Designing a nanobody against bacterial arsenate reductase

An arginine sits in a loop of bacterial arsenate reductase, between a proline and a cysteine, in a site rich in basic side chains. The binder that faces it here is a nanobody of 120 residues. All structures and binding outcomes below are computed by a model, and none is measured.

Target sequence: MTGCAGSPLLTVTIYHNPRCSKSRETLQILVDDGYQPTVVEYLKTPPPAKKLEELLGMLGMEPRDLMRRKEAAYGENGLNDPDLSREALIKAMVENPILIERPIVVHGDRAALGRPPESVRDIL

Starting nanobody: QVQLQESGGGSVQAGGSLRLSCVASGSTSGIDVTDWYRQAPGKQRELVAGIFTDGYIPYGDFVKGRFTISRDNAKNTVYLQMDSLKPEDTAVYYCAAGSDELASQPPPYWGHGTQVTVSS

Folding the sequences together gives this model.
């Protein structure tokens, strides 16, 4: 359906955790705004390192800015060590996808973190 | 603090039904989800179903369609209706409660569990 929302030729993707209420609300905003987003459950299908680099670039974030630092995996992997390389931090997120903050919405070459959920409208 | 009390477990033949109840008492402030988990001997605890305050209801892949979770807010009770029971459903069933901010961690509040035994 053309003309219902944003650019119909660009895909919308949500990196989604169904047990997270902000992730569910963000998905509903996309649906309510007329999109049919591609849903990636990143806990089941972790983004590879190259995809995480793309997301960080679009978000304008450093790796730790995208991490849920209160997760046990953060401490268990020693991730607050300032000597860790960027590559090590990204690898930690690939290996421990629970660390990845959610939801992430991608629309074309732009991305937004849905915290708060309505902020994703800025990229639609 | 919330306290959780399960009931409704027992022994049934394969193909039978049971209804589990989880009654919450005490403070429910900050509780966004009530889950049913199960644990068979020698196996890891696994999610059976959850019910969120916003109405979202996830099921474990193995039980969707045979089990139905529901809530009666007036009674502070969450139910698990289990139909078409199989011997592999034999386990201790636990009620658990928490918030979605703890989605990656075990819920902080647990009942004592109720045994379900399904005979072939």
């Amino acid at each position: 359906m053309t003309g219902c929302a944003g650019s119909p030729l660009l895909t919308v993707t949500i990196y989604h955790n169904p047990r997270c209420s902000k992730s569910r609300e963000t998905l509903q905003i996309l649906v309510d705004d007329g999109y049919q987003p591609t849903v990636v459950e990143y806990l089941k299908t972790p983004p590879p390192a190259k995809k995480l680099e793309e997301l960080l670039g679009m978000l304008g974030m450093e790796p730790r800015d995208l991490m849920r630092r209160k997760e046990a995996a953060y401490g268990e992997n020693g991730l607050n060590d300032p000597d860790l390389s960027r590559e090590a931090l990204i690898k930690a997120m690939v290996e421990n996808p629970i660390l990845i903050e959610r939801p992430i919405v991608v629309h074309g070459d732009r991305a937004a973190l849905g915290r708060p959920p309505e902020s994703v409208r800025d990229i639609l | 603090q919330v306290q959780l009390q399960e009931s409704g477990g027992g022994s049934v033949q394969a193909g039978g039904s049971l209804r589990l109840s989880c009654v919450a008492s005490g403070s429910t402030s900050g509780i966004d989800v009530t889950d049913w988990y199960r644990q068979a001997p020698g196996k890891q605890r696994e999610l059976v179903a959850g019910i969120f305050t916003d109405g979202y209801i996830p099921y474990g892949d193995f039980v969707k369609g045979r089990f139905t979770i529901s809530r009666d807010n007036a009674k502070n009770t969450v139910y698990l209706q289990m139909d078409s029971l199989k011997p592999e459903d034999t386990a201790v069933y636990y009620c658990a409660a928490g918030s979605d901010e703890l989605a990656s961690q075990p819920p902080p509040y647990w009942g004592h569990g109720t045994q379900v035994t399904v005979s072939s």

Numbering runs sequentially along each chain, with no antibody scheme. Every substitution is in the nanobody, and each mutant is compared with the parent sequence, the best design up to that point.

D35, in CDR1, forms a salt bridge with the target's loop arginine, R19. What does D35A do?

Prediction: It is strongly deleterious, and the model cannot place the nanobody reliably. Alanine has no charge to offer R19, which probably costs an anchor.

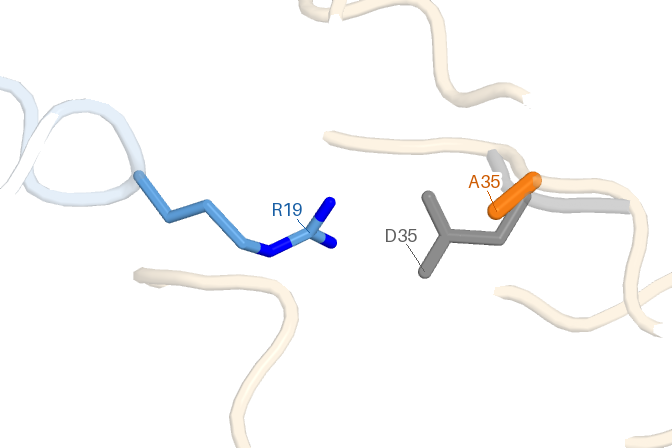
D35A laid onto the parent's pose near target R19, with the old side chain gray, the new one orange and the target residue blue. In every panel, a dashed line is a polar contact in that particular model; the text goes by what most predictions agree on, which may be fewer bonds.

S99, in CDR3, makes no lasting contact with the target. How does S99N fare?

Prediction: The mutant outperforms its parent in silico and replaces it. N99 also stays clear of the target, but its neighbors shift. Binder D100 trades a hydrogen bond to target S21 for packing and a salt bridge with R19, while binder E101 bonds to the S21 backbone. The benefit may come indirectly, through loop shape.

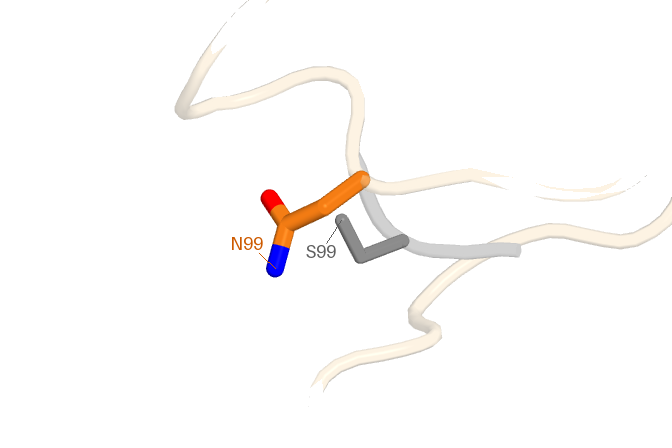
S99N, with no target residue close enough to be drawn.

D32, in CDR1, has no consistent partner on the target. What follows from D32N?

Prediction: Binding improves, and N32 is carried forward alongside N99. The new amide only grazes target S21, too little to explain the gain. In CDR3, D100 leaves target R19, packs against C20 and takes over the S21 backbone bond from binder E101, while binder L102 settles against target K70.

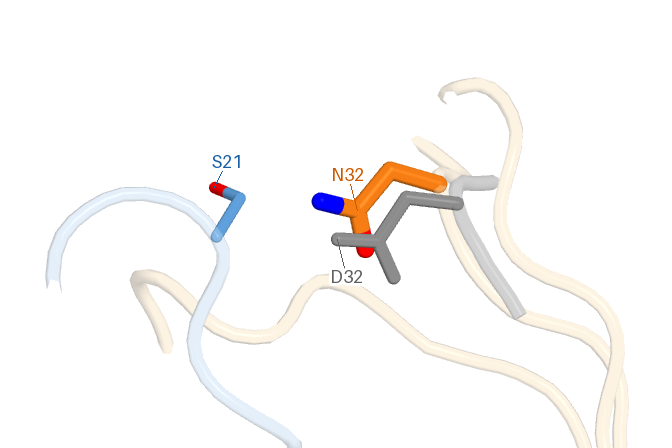
D32N beside target S21.

Q105, in CDR3, hydrogen-bonds through its backbone to target E71 and rests against I98. What is the effect of Q105Y?

Prediction: It is neutral, so Q105 stays. Tyrosine keeps both interactions, presumably because the bond needs only the main chain and either side chain can cover I98.

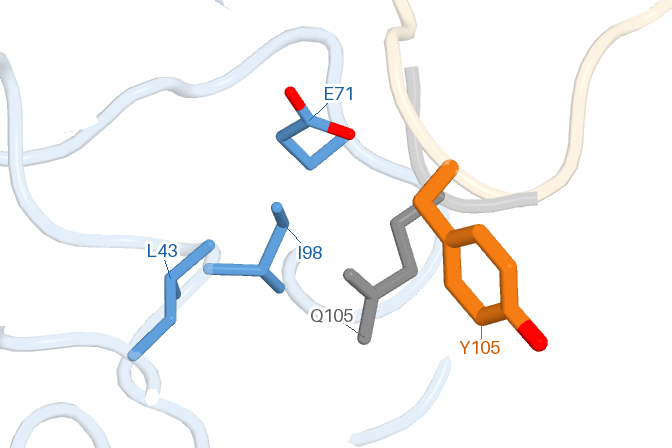
Q105Y with target L43, E71 and I98.

D54, in CDR2, forms a salt bridge with R24 on a target helix. How does D54V compare?

Prediction: The mutant is far less likely to bind, by the model. Valine only brushes R24, and a hydrocarbon side chain cannot replace the charge pairing.

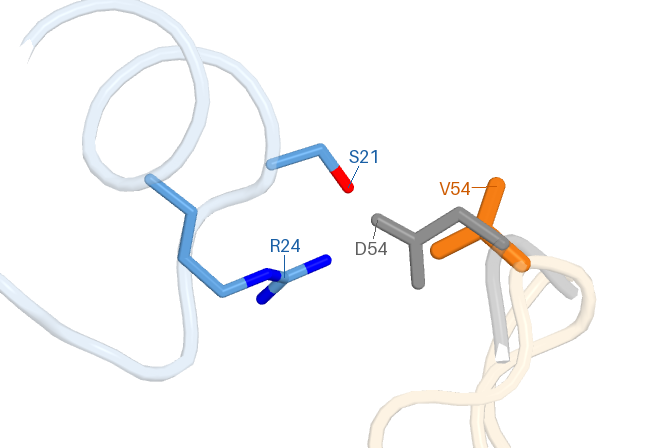
D54V near target S21 and R24.

F52, in CDR2, lies against target R19. What happens with F52E?

Prediction: Binding is severely impaired, even though E52 forms salt bridges with target R19 and R24 and binder P58 now meets R19. Binder D100 and L102 lose their backbone bonds to target R68, and L102 leaves K70. The ring's broad face against the arginine seems worth more than added charge pairs.

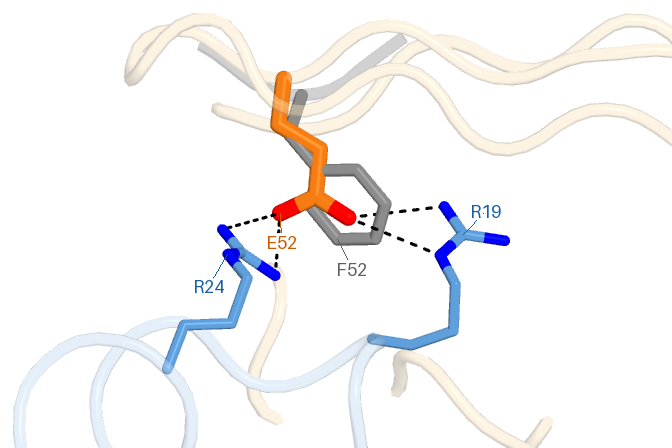
F52E with target R19 and R24.

E101, in CDR3, forms salt bridges with target K22 and R115. What does E101D change?

Prediction: Very little, and the parent sequence is kept. The shorter acid reaches the same partners, perhaps because their long, flexible side chains can adjust.

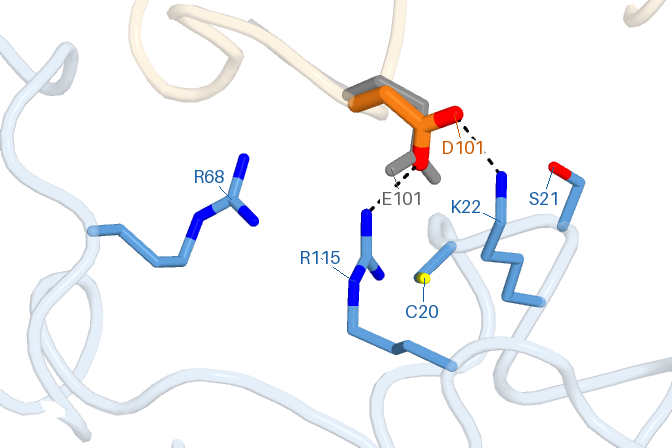
E101D among target C20, S21, K22, R68 and R115.

Back in CDR2, D54 pairs with target R24. How does D54N fare?

Prediction: It underperforms by a wide margin in silico, and no trustworthy binding pose emerges. Asparagine has nearly the shape of aspartate, so the missing charge is the likely cause.

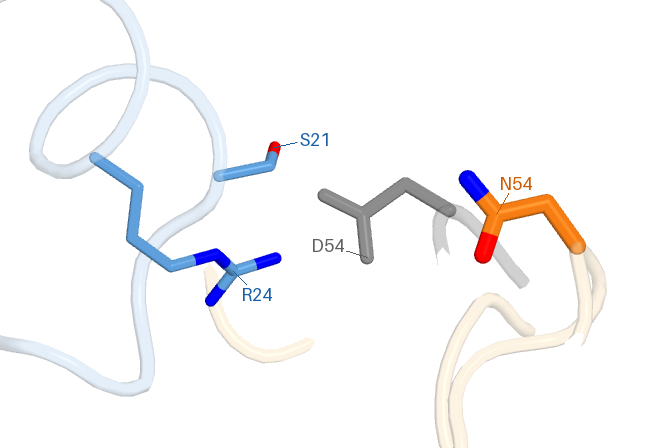
D54N laid onto the parent's pose, near target S21 and R24.

Y56, in CDR2, packs against target P18 and R24. What comes of Y56I?

Prediction: The substitution is highly deleterious, leaving the model unsure where the nanobody sits. A flat aromatic ring suits both proline and arginine, and branched isoleucine probably cannot supply that surface.

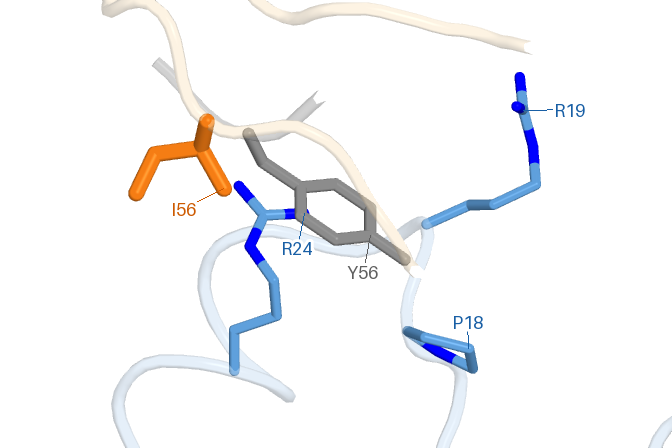
Y56I with target P18, R19 and R24.

The ring of binder F52 rests on target R19. What is the effect of F52R?

Prediction: Binding is much less likely. R52 brings a positive charge close to R19, which now contacts binder Y37 and Q105. Binder D100 leaves target C20, and binder S104 and Q105 lose hydrogen bonds to E71. Repulsion probably compounds the loss of the ring.

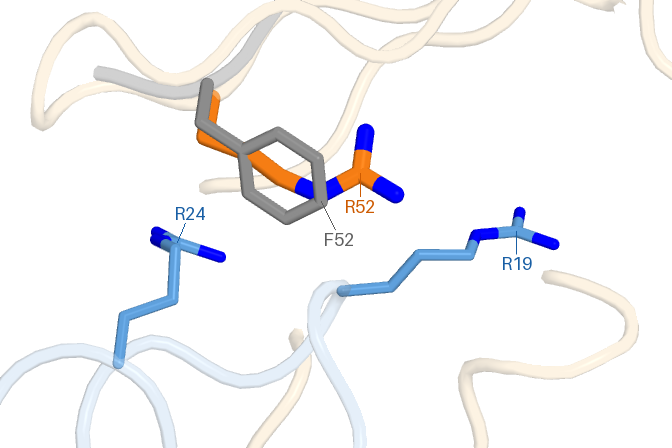
F52R with target R19 and R24.

Binder D54 supplies an acid to target R24. What does D54Q do?

Prediction: It impairs binding heavily, and the modelled arrangement becomes uncertain. Glutamine offers more reach and can hydrogen-bond, but apparently neither makes up for the charge.

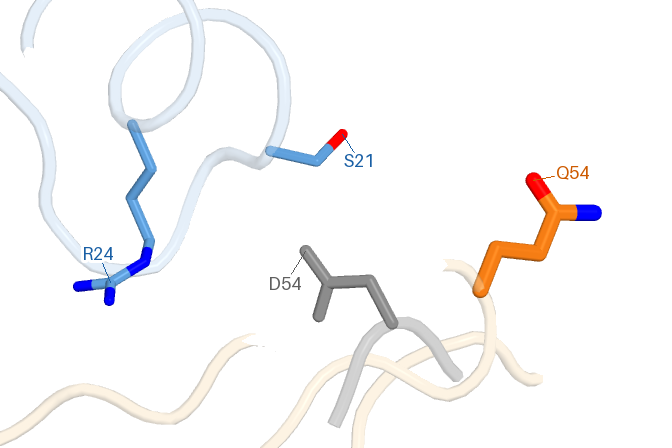
D54Q near target S21 and R24.

P107, in CDR3, is not in regular contact with the target. How does P107E compare?

Prediction: The mutant greatly underperforms. E107 gains a salt bridge with target R19, but binder Y56 leaves target P18, D100 loses its backbone bond to R68, and L102 leaves K70. Proline may help hold the loop's shape, or the new acid may draw R19 out of position.

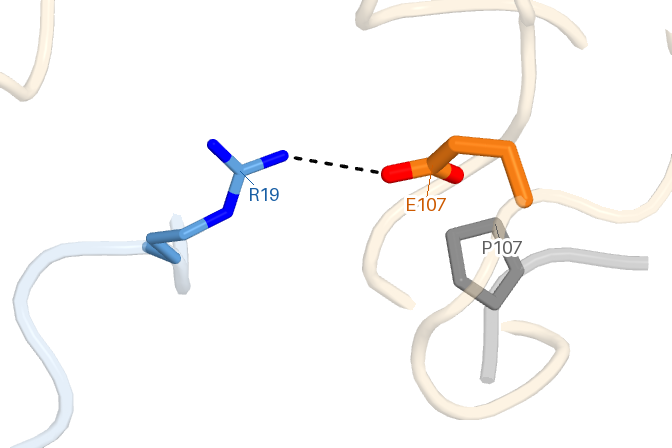
P107E beside target R19.

S104, in CDR3, hydrogen-bonds to target E71 through both backbone and side chain. What follows from S104T?

Prediction: It is beneficial, and T104 joins N32 and N99 in the parent sequence. The bonds to E71 are unchanged, so the contacts alone do not explain the gain. Threonine keeps the hydroxyl, and its branch may steady the loop.

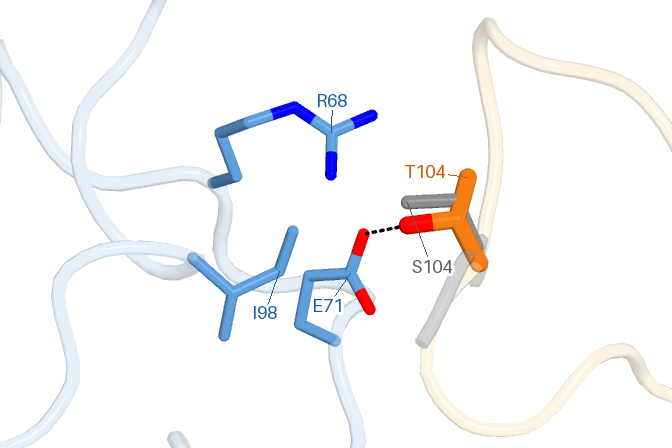
S104T with target R68, E71 and I98.

In CDR1, D35 pairs with target R19. What happens with D35G?

Prediction: The mutant is far less likely to bind, and the model finds no convincing placement. As with alanine, the lost carboxylate is the simplest explanation.

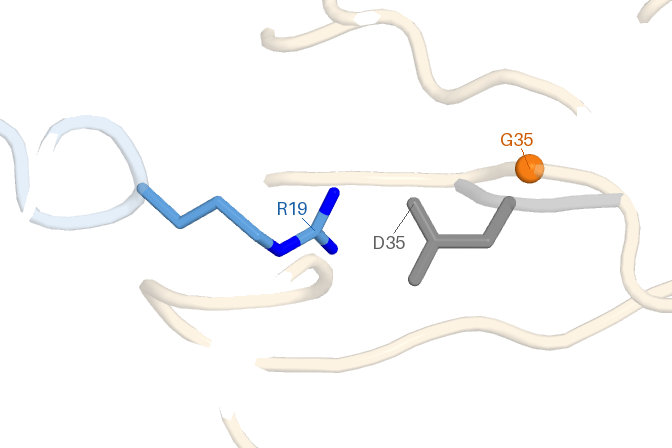
D35G laid onto the parent's pose, near target R19.

Binder D54 still holds its salt bridge to target R24. What comes of D54A?

Prediction: It is sharply deleterious, with no dependable pose. Small, branched and polar replacements all fare poorly here, which points to the negative charge as the feature that matters.

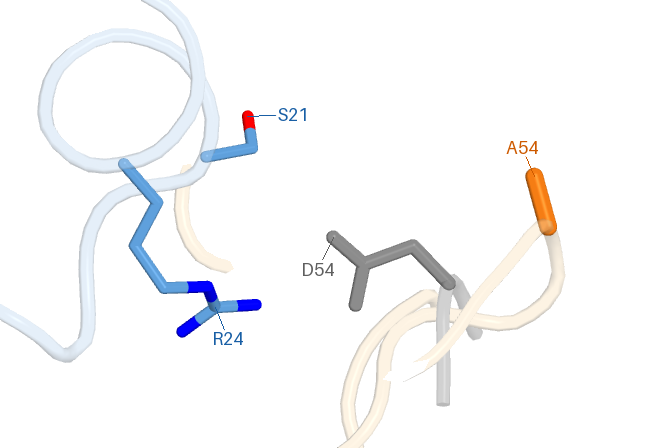
D54A near target S21 and R24.

D100, in CDR3, packs against target C20, hydrogen-bonds to the side chain and backbone of S21, and uses its own backbone to bond with R68 and R102. How does D100Y fare?

Prediction: Binding suffers greatly. The nanobody adopts a different pose, with Y100 against target P18. A bulky ring probably cannot fit where the small acid organizes this network.

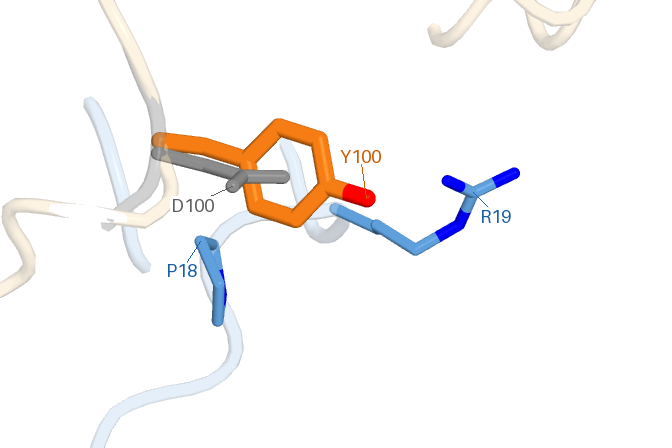
D100Y with target P18 and R19, the parent laid onto the new pose.

Binder T104 bonds to target E71 through its hydroxyl and its backbone. What is the effect of T104I?

Prediction: The mutant underperforms in silico. I104 keeps the backbone bond and packs against target I98, and binder A103 now touches E71. The side-chain hydrogen bond is gone, however, and the added packing seems not to repay it.

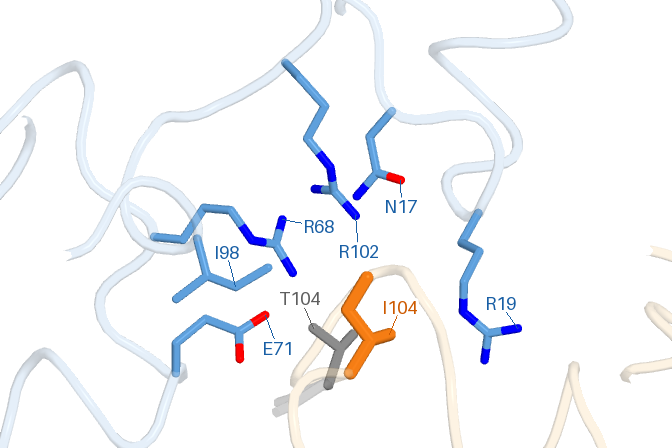
T104I among target N17, R19, R68, E71, I98 and R102.

With binder T104 hydrogen-bonded to target E71, what does T104K do?

Prediction: It is strongly deleterious. Despite their opposite charges, K104 hardly reaches E71. Binder F52 gains contact with target R24, but D100 loses its backbone bond to R68 and L102 leaves K70. Lysine is probably too long for a spot that suits a short hydroxyl side chain.

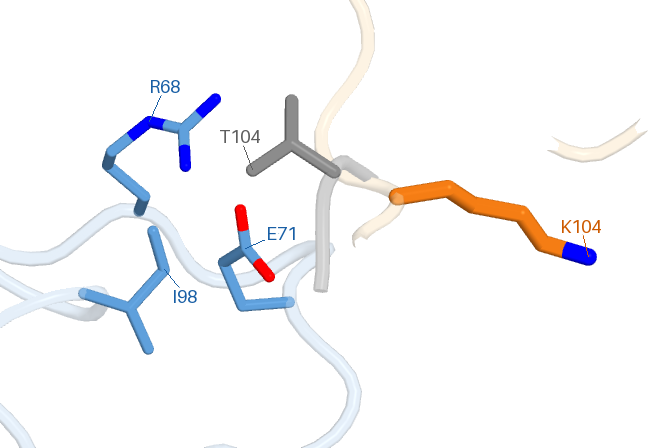
T104K with target R68, E71 and I98.

The best design carries D32N, S99N and S104T. It far outperforms the starting nanobody in silico, and its interface is predicted with confidence.

Final nanobody: QVQLQESGGGSVQAGGSLRLSCVASGSTSGINVTDWYRQAPGKQRELVAGIFTDGYIPYGDFVKGRFTISRDNAKNTVYLQMDSLKPEDTAVYYCAAGNDELATQPPPYWGHGTQVTVSS

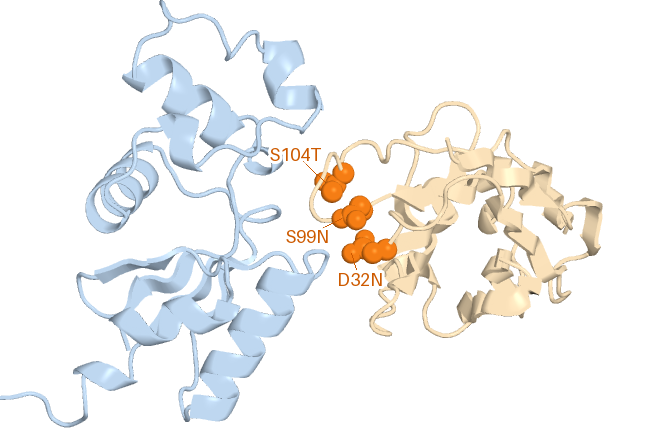
The final complex, with the target pale blue, the nanobody pale orange and the side chains that differ from the start as orange spheres.

For this target, the predictions favor acids placed precisely against its arginines: binder D35 for R19 and D54 for R24. Aromatic rings belong beside them, with binder F52 on target R19 and Y56 on P18 and R24.

In CDR3, the model favors the small acid D100 at target C20 and S21, and accepts either acid at binder position 101 for target K22 and R115. Binder position 104 does best with a short hydroxyl side chain for target E71, threonine above serine, while position 105 can cover target I98 with glutamine or tyrosine. The backbone of this loop bonds to target R68, E71 and R102, and binder L102 rests on K70. Asparagines at binder positions 32 and 99 appear to help indirectly.

The predictions argue against neutralizing binder D35 or D54, giving up the CDR2 rings, or putting bulky side chains at binder positions 100 and 104. They also warn against adding acids simply because the site is basic, since new salt bridges from binder positions 52 and 107 come at the expense of established contacts.